The binder covers a mostly helical surface of the Sigma-54 factor interaction domain-containing protein from Blautia, where hydrophobic side chains lie among acidic and basic ones. All structures and outcomes here are model predictions, and experiments could show something different.

Target sequence: MRERKEDIGIIASGLLPQINERMHTHVSSLEEDVLKRMQTFAWRGNIRELRNTLEKMVLNVQYGTIKMEDVAFIFEEMERKSHSAKSAGGLREVCTLAEMEKKMIQQALQEEEGNQTKAAIRLGIDRSTLYRKISKML

Starting binder: SSPLERLIGRVMYLVARDYLRVRRDMDANPGASPAERARWERALENLRDEIRWLRRVYRVLRAAERRGDPAAYYRWLFAQ

In silico complex, binder last:
């Protein structure tokens, strides 16, 4: 059973209506280059992984056609995780959402030389939210 | 892609993952109490709002970088 490339297009098209109904979205199709890009992954022989990825795409797009410009970050993250999992020394590359958020806050504060109002603006959050997050970081 | 674009993309991916985890937990527990369902529904709404905001940020940043004018992103951000 090795028809995985052809099956991916058929499976994705079959899954979209179910995902739309469940998530109250209206995604109608995938752009051809998105589908071709999906076909380059092995999916580890696992429809569940394919479904999970499609769900992330639908969640981000909400309506219309899934275009590469809207979902490229998903493919980049999938490649990063695959590369990290194969490197014995690279396992520390997995970051939680909290760790990523902390790094973003620290970088914004550094670039704004500690100006919390400007750092909050850079991060797209209100100033009081930034103050609370900084307090939690010590 | 720039380091900032990659960082925002990574946060978007993690937020989407967390949204789907909460939804799976809700779907797996149809008998959950009204209080439990309310907590899940609040979490989903907060995560969806974050996804909407990050999507706007990501689109504006990419457009500014493609034009070779990254300062346009900061001008937009400061106007928000």
């Amino acid at each position: 059973m090795r028809e995985r490339k052809e099956d991916i297009g058929i499976i994705a098209s079959g899954l979209l209506p179910q995902i739309n109904e469940r998530m109250h979205t209206h995604v109608s199709s995938l752009e051809e280059d998105v589908l071709k890009r999906m076909q380059t992954f092995a999916w580890r022989g696992n429809i569940r992984e394919l479904r999970n990825t499609l769900e992330k795409m639908v969640l981000n797009v909400q309506y219309g056609t899934i275009k590469m410009e809207d979902v490229a970050f998903i493919f980049e993250e999938m490649e990063r995780k695959s590369h990290s999992a194969k490197s014995a020394g690279g396992l520390r590359e997995v970051c939680t959402l909290a760790e990523m958020e902390k790094k973003m806050i620290q970088q914004a504060l550094q670039e704004e030389e500690g100006n919390q109002t400007k750092a909050a603006i850079r991060l797209g959050i209100d100033r009081s939210t930034l103050y609370r997050k900084i307090s939690k970081m010590l | 892609s720039s380091p900032l674009e990659r960082l925002i993309g990574r946060v978007m991916y993690l937020v989407a993952r967390d949204y789907l985890r909460v939804r799976r937990d809700m779907d797996a527990n149809p008998g959950a109490s009204p209080a439990e369902r309310a907590r899940w529904e609040r979490a989903l709404e907060n995560l969806r709002d974050e996804i909407r905001w990050l999507r706007r940020v990501y689109r504006v940043l990419r457009a500014a970088e493609r034009r070779g004018d990254p300062a346009a992103y900061y001008r937009w951000l400061f106007a928000q």

The starting binder uses two of its three helices. From the first, Tyr13 lies against target Lys56, Phe73, Ile74 and Glu77, with Met12, Ala16, Tyr19 and Leu20 packing nearby. From the second, Tyr58 meets target Phe73, Arg55 hydrogen-bonds to the Asn60 backbone, and Arg59 pairs with Asp70. Each variant is made from, and compared with, the best design so far, called the working design.

## Variant 1: positions 11 and 77

Changing valine 11 to leucine and leucine 77 to alanine likely disfavors complex formation. Neither original residue, in the first and third helices respectively, holds a steady target contact, yet the variant cannot be placed reliably. Disturbed packing within the binder is possible, but neither substitution can be singled out.

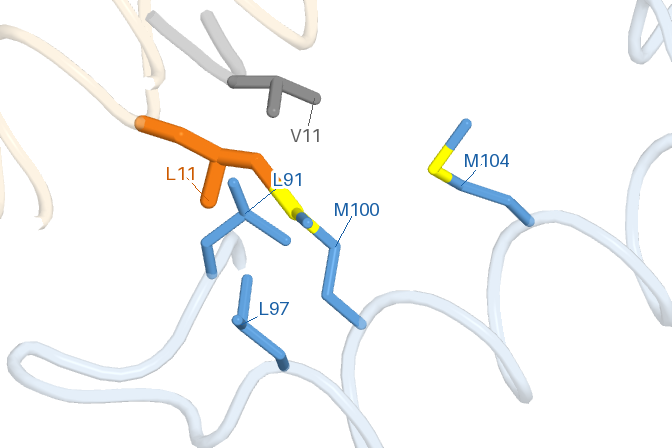
Valine 11 to leucine near target Leu91, Leu97, Met100 and Met104, with the old side chain gray, the new one orange and target residues blue. These views use one predicted model apiece and draw its polar contacts as dashes; some don't hold up in repeat predictions, and the text doesn't count them.

## Variant 2: position 55

The change is arginine 55 to tyrosine, and the predicted verdict is destabilizing for binding. Arg55 donates a hydrogen bond to the backbone of target Asn60, while the tyrosine variant has no dependable pose. A rigid ring probably cannot reach that backbone as a long, flexible side chain does.

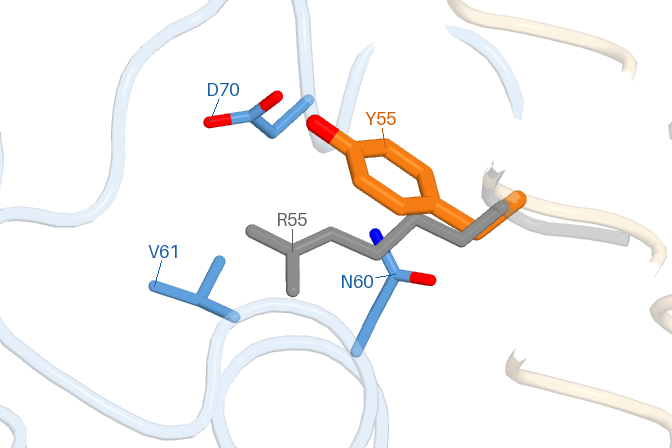
Arginine 55 to tyrosine, overlaid on the earlier pose, with target Asn60, Val61 and Asp70.

## Variant 3: position 23

Arginine 23 to leucine is evaluated for binding, and the computed call is strongly favorable. In the first helix, Arg23 grazes target Arg22, whereas leucine brushes both Arg22 and Met23. The pose shifts, and binder Leu14 gains packing on target Met100. Removing a positive charge beside Arg22 plausibly relieves repulsion. This becomes the working design.

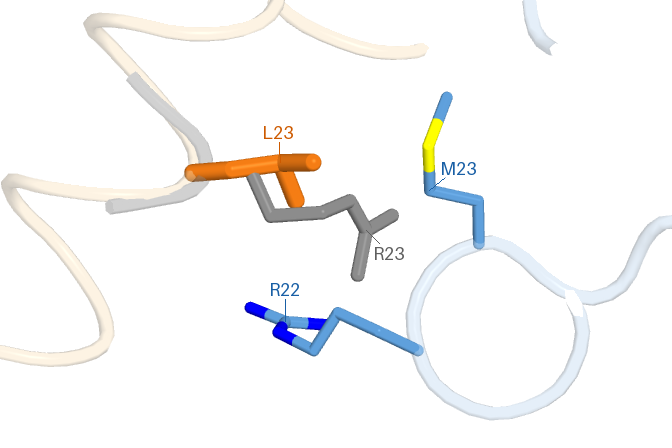
Arginine 23 to leucine beside target Arg22 and Met23.

## Variant 4: positions 17 and 48

Arginine 17 to glutamate with arginine 48 to methionine likely favors complex formation. Arg17 only skims target Lys56, Cys95 and Thr96, but glutamate packs on Lys56 and forms a salt bridge with Lys81. Position 48, in the second helix, goes from no steady contact to lightly touching target Leu59 and Gln62. The binder moves, and its Val11 loses packing on target Met104. An acid suits the nearby lysines, though the credit cannot be divided. Both substitutions are carried forward.

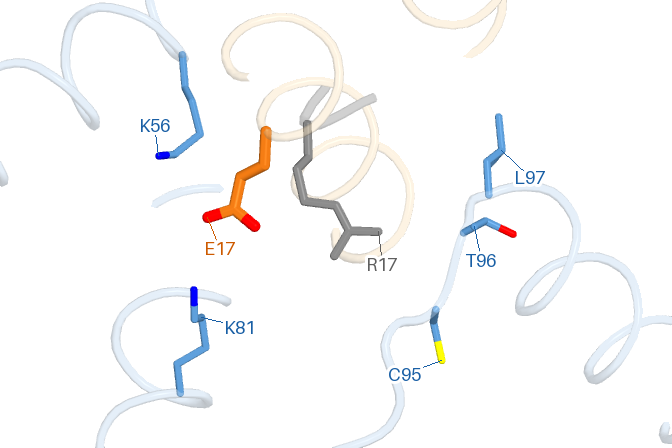
Arginine 17 to glutamate with target Lys56, Lys81, Cys95, Thr96 and Leu97.

## Variant 5: positions 16 and 48

For alanine 16 to valine with methionine 48 to glutamine, the predicted verdict is strongly destabilizing for binding. Valine keeps alanine's contact with target Lys56 and adds Leu59, while glutamine replaces methionine's light contacts with a hydrogen bond to Gln62. These added contacts do not explain the loss. The pose shifts, so branched valine may crowd the interface, but either substitution could be responsible.

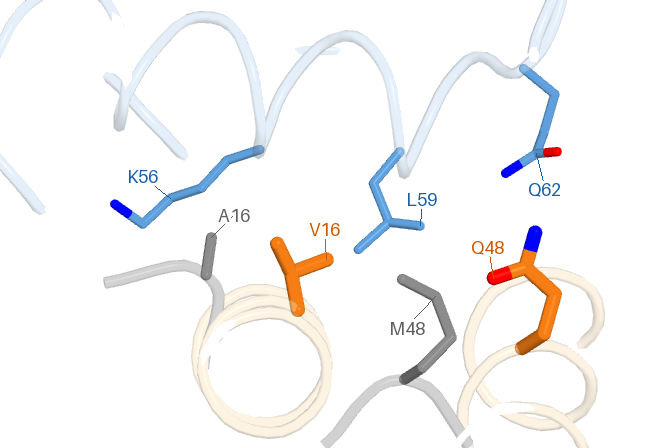
Alanine 16 to valine and methionine 48 to glutamine with target Lys56, Leu59 and Gln62.

## Variant 6: position 55

Arginine 55 to lysine receives a neutral call in the binding prediction. Lysine preserves the hydrogen bond to the target Asn60 backbone and also packs on that residue. As the pose adjusts, binder Asp27 gains packing on target Arg22. Either long, positively charged donor appears to serve, and the working design keeps arginine.

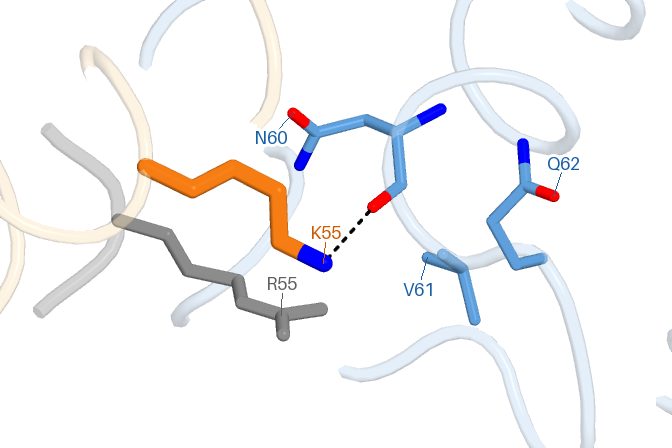
Arginine 55 to lysine with target Asn60, Val61 and Gln62.

## Variant 7: position 46

Asparagine 46 to glutamate likely leaves complex formation unaffected. Neither side chain at this second-helix position engages the target steadily, so the added charge presumably has no partner there. Asn46 stays.

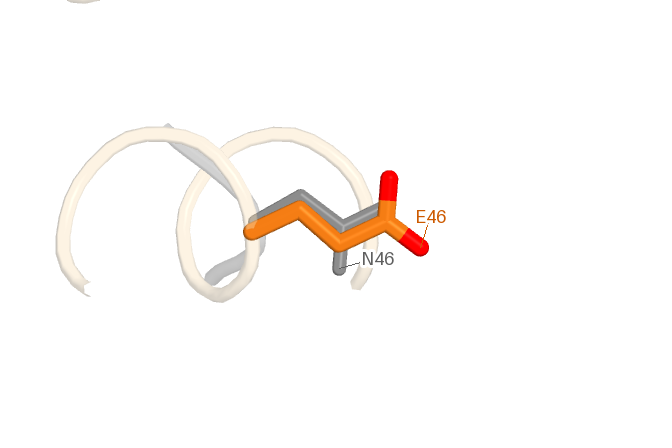
Asparagine 46 to glutamate, with no target residue close enough to be drawn.

## Variant 8: position 14

The change is leucine 14 to isoleucine, and the predicted verdict is neutral for binding. Leu14 has no steady contact in the current working design. Isoleucine packs on target Leu91 and Arg92, and the shifted pose brings binder Leu4 onto target Met104. This extra packing brings no clear benefit and is not carried forward.

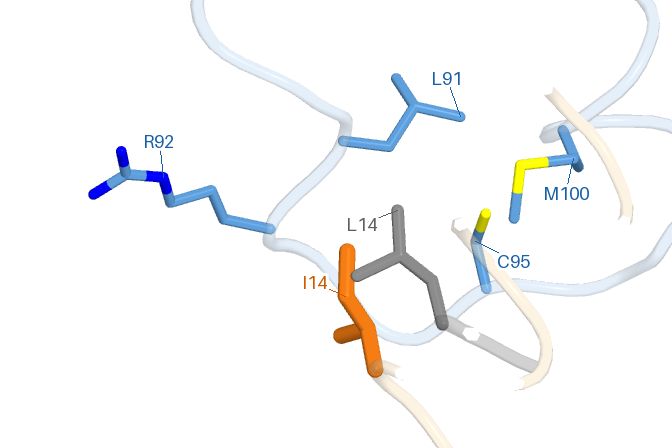
Leucine 14 to isoleucine with target Leu91, Arg92, Cys95 and Met100.

## Variant 9: position 9

Glycine 9 to tryptophan draws an unfavorable call in the binding prediction. Glycine just grazes target Phe73, whereas tryptophan packs on Phe73 and Glu76. The binder moves, gaining Leu4 contact with target Met104 and Leu14 contact with Arg92, but bringing its Arg21 near that same positive Arg92. Binder Ala16 also leaves target Lys56, and Tyr58 leaves Phe73. The large ring seems to displace central packing.

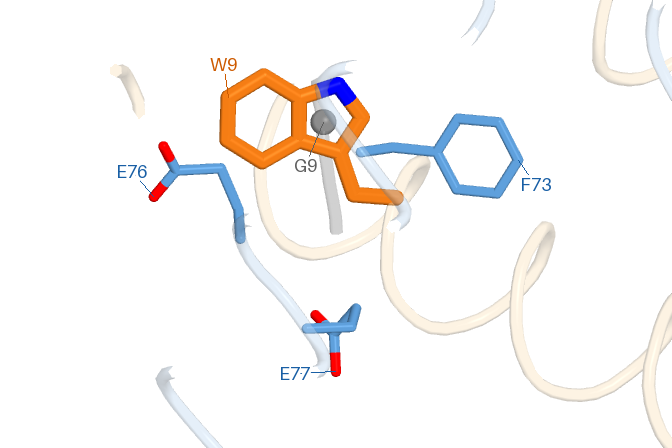
Glycine 9 to tryptophan with target Phe73, Glu76 and Glu77.

## Variant 10: position 14

Leucine 14 to glutamine likely favors complex formation. The pose shifts, but neither residue has a steady target contact, so the contacts do not explain the gain. A polar side chain may simply suit this first-helix position better than leucine or isoleucine. Gln14 joins the working design.

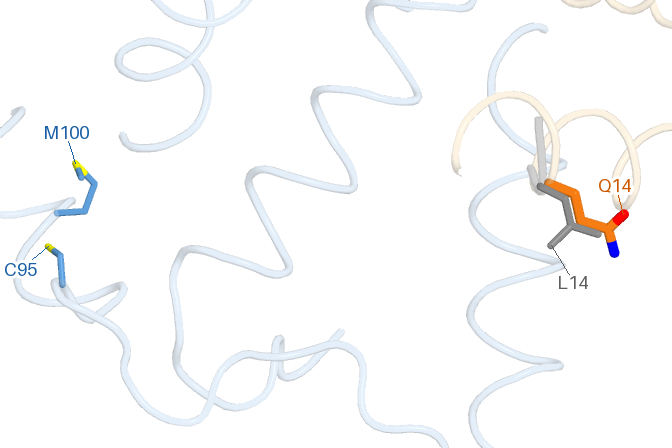
Leucine 14 to glutamine near target Cys95 and Met100.

## Variant 11: position 59

For arginine 59 to lysine, the predicted verdict is neutral for binding. The salt bridge with target Asp70 dwindles to a slight touch. That particular pairing therefore seems dispensable, at least while the positive charge remains. Arg59 is retained.

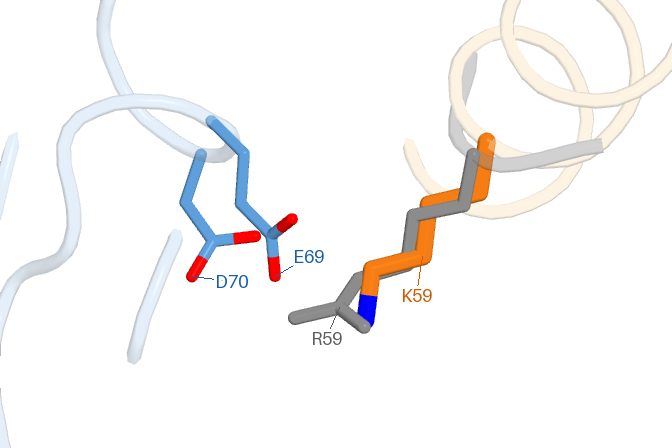
Arginine 59 to lysine with target Glu69 and Asp70.

## Variant 12: positions 17 and 23

Glutamate 17 to arginine with leucine 23 to arginine is evaluated next, and the computed call on binding is strongly unfavorable. In the working design, Glu17 now both packs and forms a salt bridge with target Lys56, and Leu23 brushes Arg22 and Met23. With both starting arginines restored, no convincing complex emerges. Repulsion from the target's basic residues is a reasonable inference, although the two effects are not separated here.

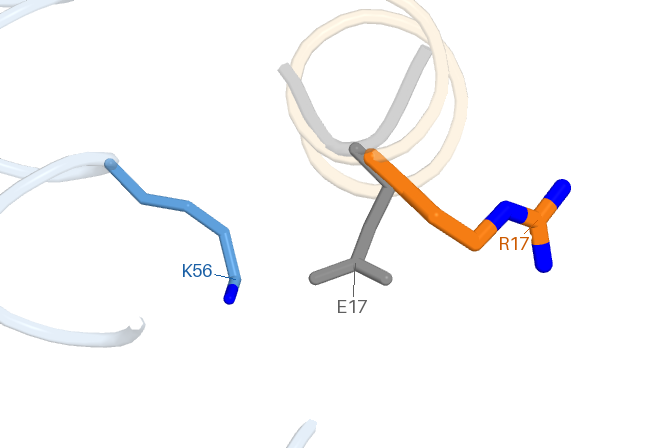
Glutamate 17 to arginine, overlaid on the earlier pose, with target Lys56.

## Variant 13: position 63

Alanine 63 to glutamate likely leaves complex formation unaffected. This second-helix position makes no lasting target contact with either residue. Binder Arg10 gains packing on target Glu77 without a clear benefit, and Ala63 stays.

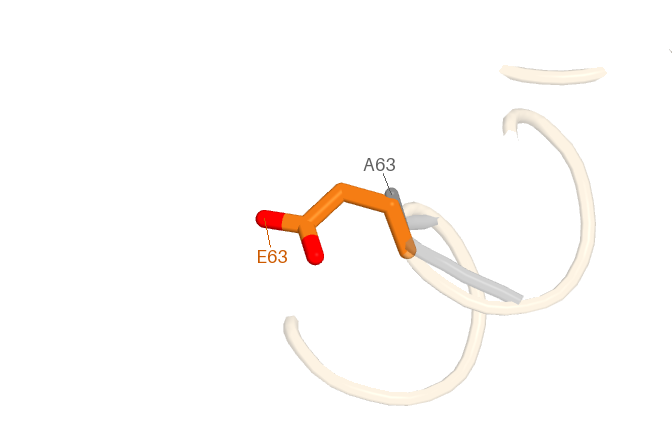
Alanine 63 to glutamate, with the old binder overlaid on the new pose and no target residue close enough to be drawn.

## Variant 14: positions 6 and 55

The changes are arginine 6 to methionine and arginine 55 to aspartate, and the predicted verdict is strongly destabilizing for binding. Arg6 lightly touches target Glu76, and Arg55 bonds to and packs on Asn60. The variant's placement is uncertain. Aspartate is short, cannot ordinarily donate that hydrogen bond, and may be repelled by target Asp70, though losing Arg6 could also contribute.

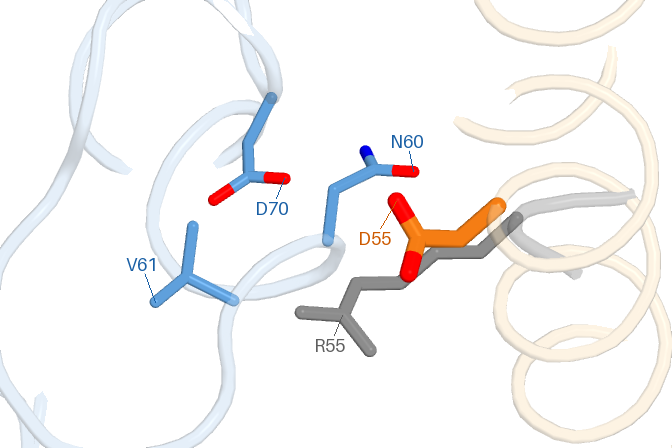
Arginine 55 to aspartate, overlaid on the earlier pose, with target Asn60, Val61 and Asp70.

## Variant 15: positions 9 and 55

Glycine 9 to tyrosine with arginine 55 to tyrosine receives a strongly unfavorable call in the binding prediction. Gly9 sits just beside target Phe73 and Arg55 holds Asn60, but the variant yields no trustworthy pose. This fits the earlier losses with Trp9 and Tyr55 alone, without showing how much each tyrosine costs.

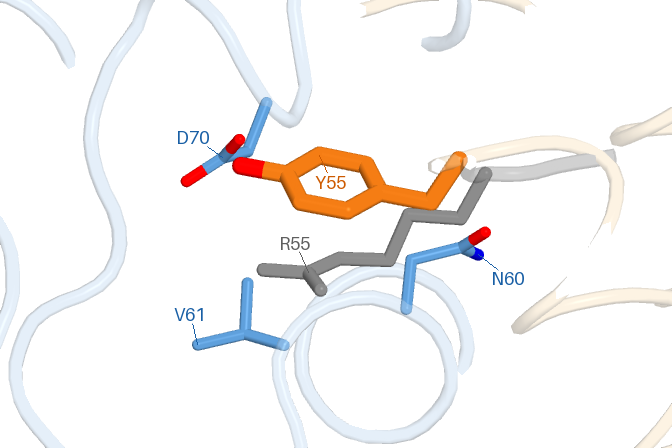
Arginine 55 to tyrosine, overlaid on the earlier pose, with target Asn60, Val61 and Asp70.

## Variant 16: position 65

Glutamate 65 to leucine likely leaves complex formation unaffected. Neither residue contacts the target steadily. A shift in pose lets binder Arg62 hydrogen-bond to the backbone of target Glu69 and separates binder Glu5 from like-charged target Glu76, but these changes bring no clear gain. Glu65 remains.

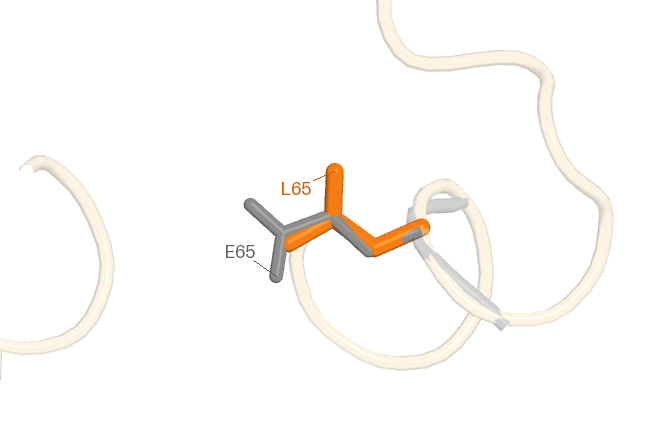
Glutamate 65 to leucine, with the old binder overlaid on the new pose and no target residue close enough to be drawn.

## Variant 17: position 16

For alanine 16 to arginine, the predicted verdict is strongly destabilizing for binding. Alanine fits against target Lys56, whereas the arginine variant cannot be positioned with confidence. Arginine probably brings both excess bulk and a repelling charge, and crowding would also fit the variant containing Val16.

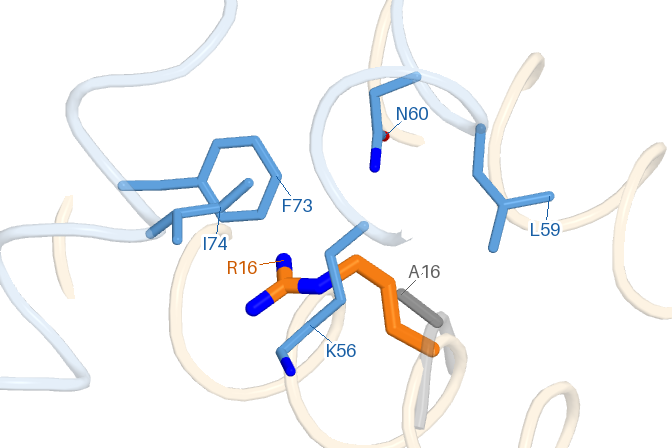
Alanine 16 to arginine, overlaid on the earlier pose, with target Lys56, Leu59, Asn60, Phe73 and Ile74.

## The final design

The best design overall is variant 10, which carries Gln14, Glu17, Leu23 and Met48. It is predicted to bind far better than the starting binder, with a confidently modelled interface.

Final binder: SSPLERLIGRVMYQVAEDYLRVLRDMDANPGASPAERARWERALENLMDEIRWLRRVYRVLRAAERRGDPAAYYRWLFAQ

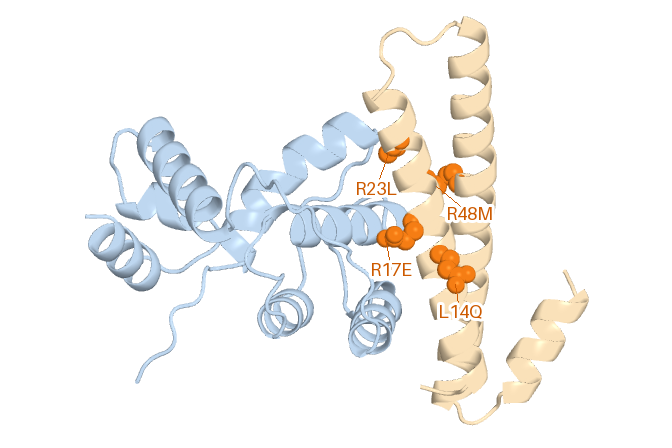
The final complex, with the target pale blue, the binder pale orange and side chains that differ from the start as orange spheres.

## What the target wants

The predictions favor a hydrophobic and aromatic center, with binder Met12, Tyr13 and Tyr58 on target Phe73, and Tyr19 and Leu20 on Leu59, although none of these positions is varied here. Around it, binder Arg10, Asp27 and Arg59 pair with target Glu77, Arg22 and Asp70.

The modelled binder does best with a long, positive donor at 55 for the target Asn60 backbone, uncharged leucine at 23 beside target Arg22, and small residues at 9 and 16. Glu17 against target Lys56 and Met48 against Gln62 are favored as a pair, and Gln14 helps for reasons the contacts leave open.

The predictions argue against positive charge facing target Arg22 or Lys56, bulk at binder positions 9 and 16, and tyrosine or probably aspartate at 55. Added contacts alone are a poor guide, since several variants gain them with no predicted improvement in binding.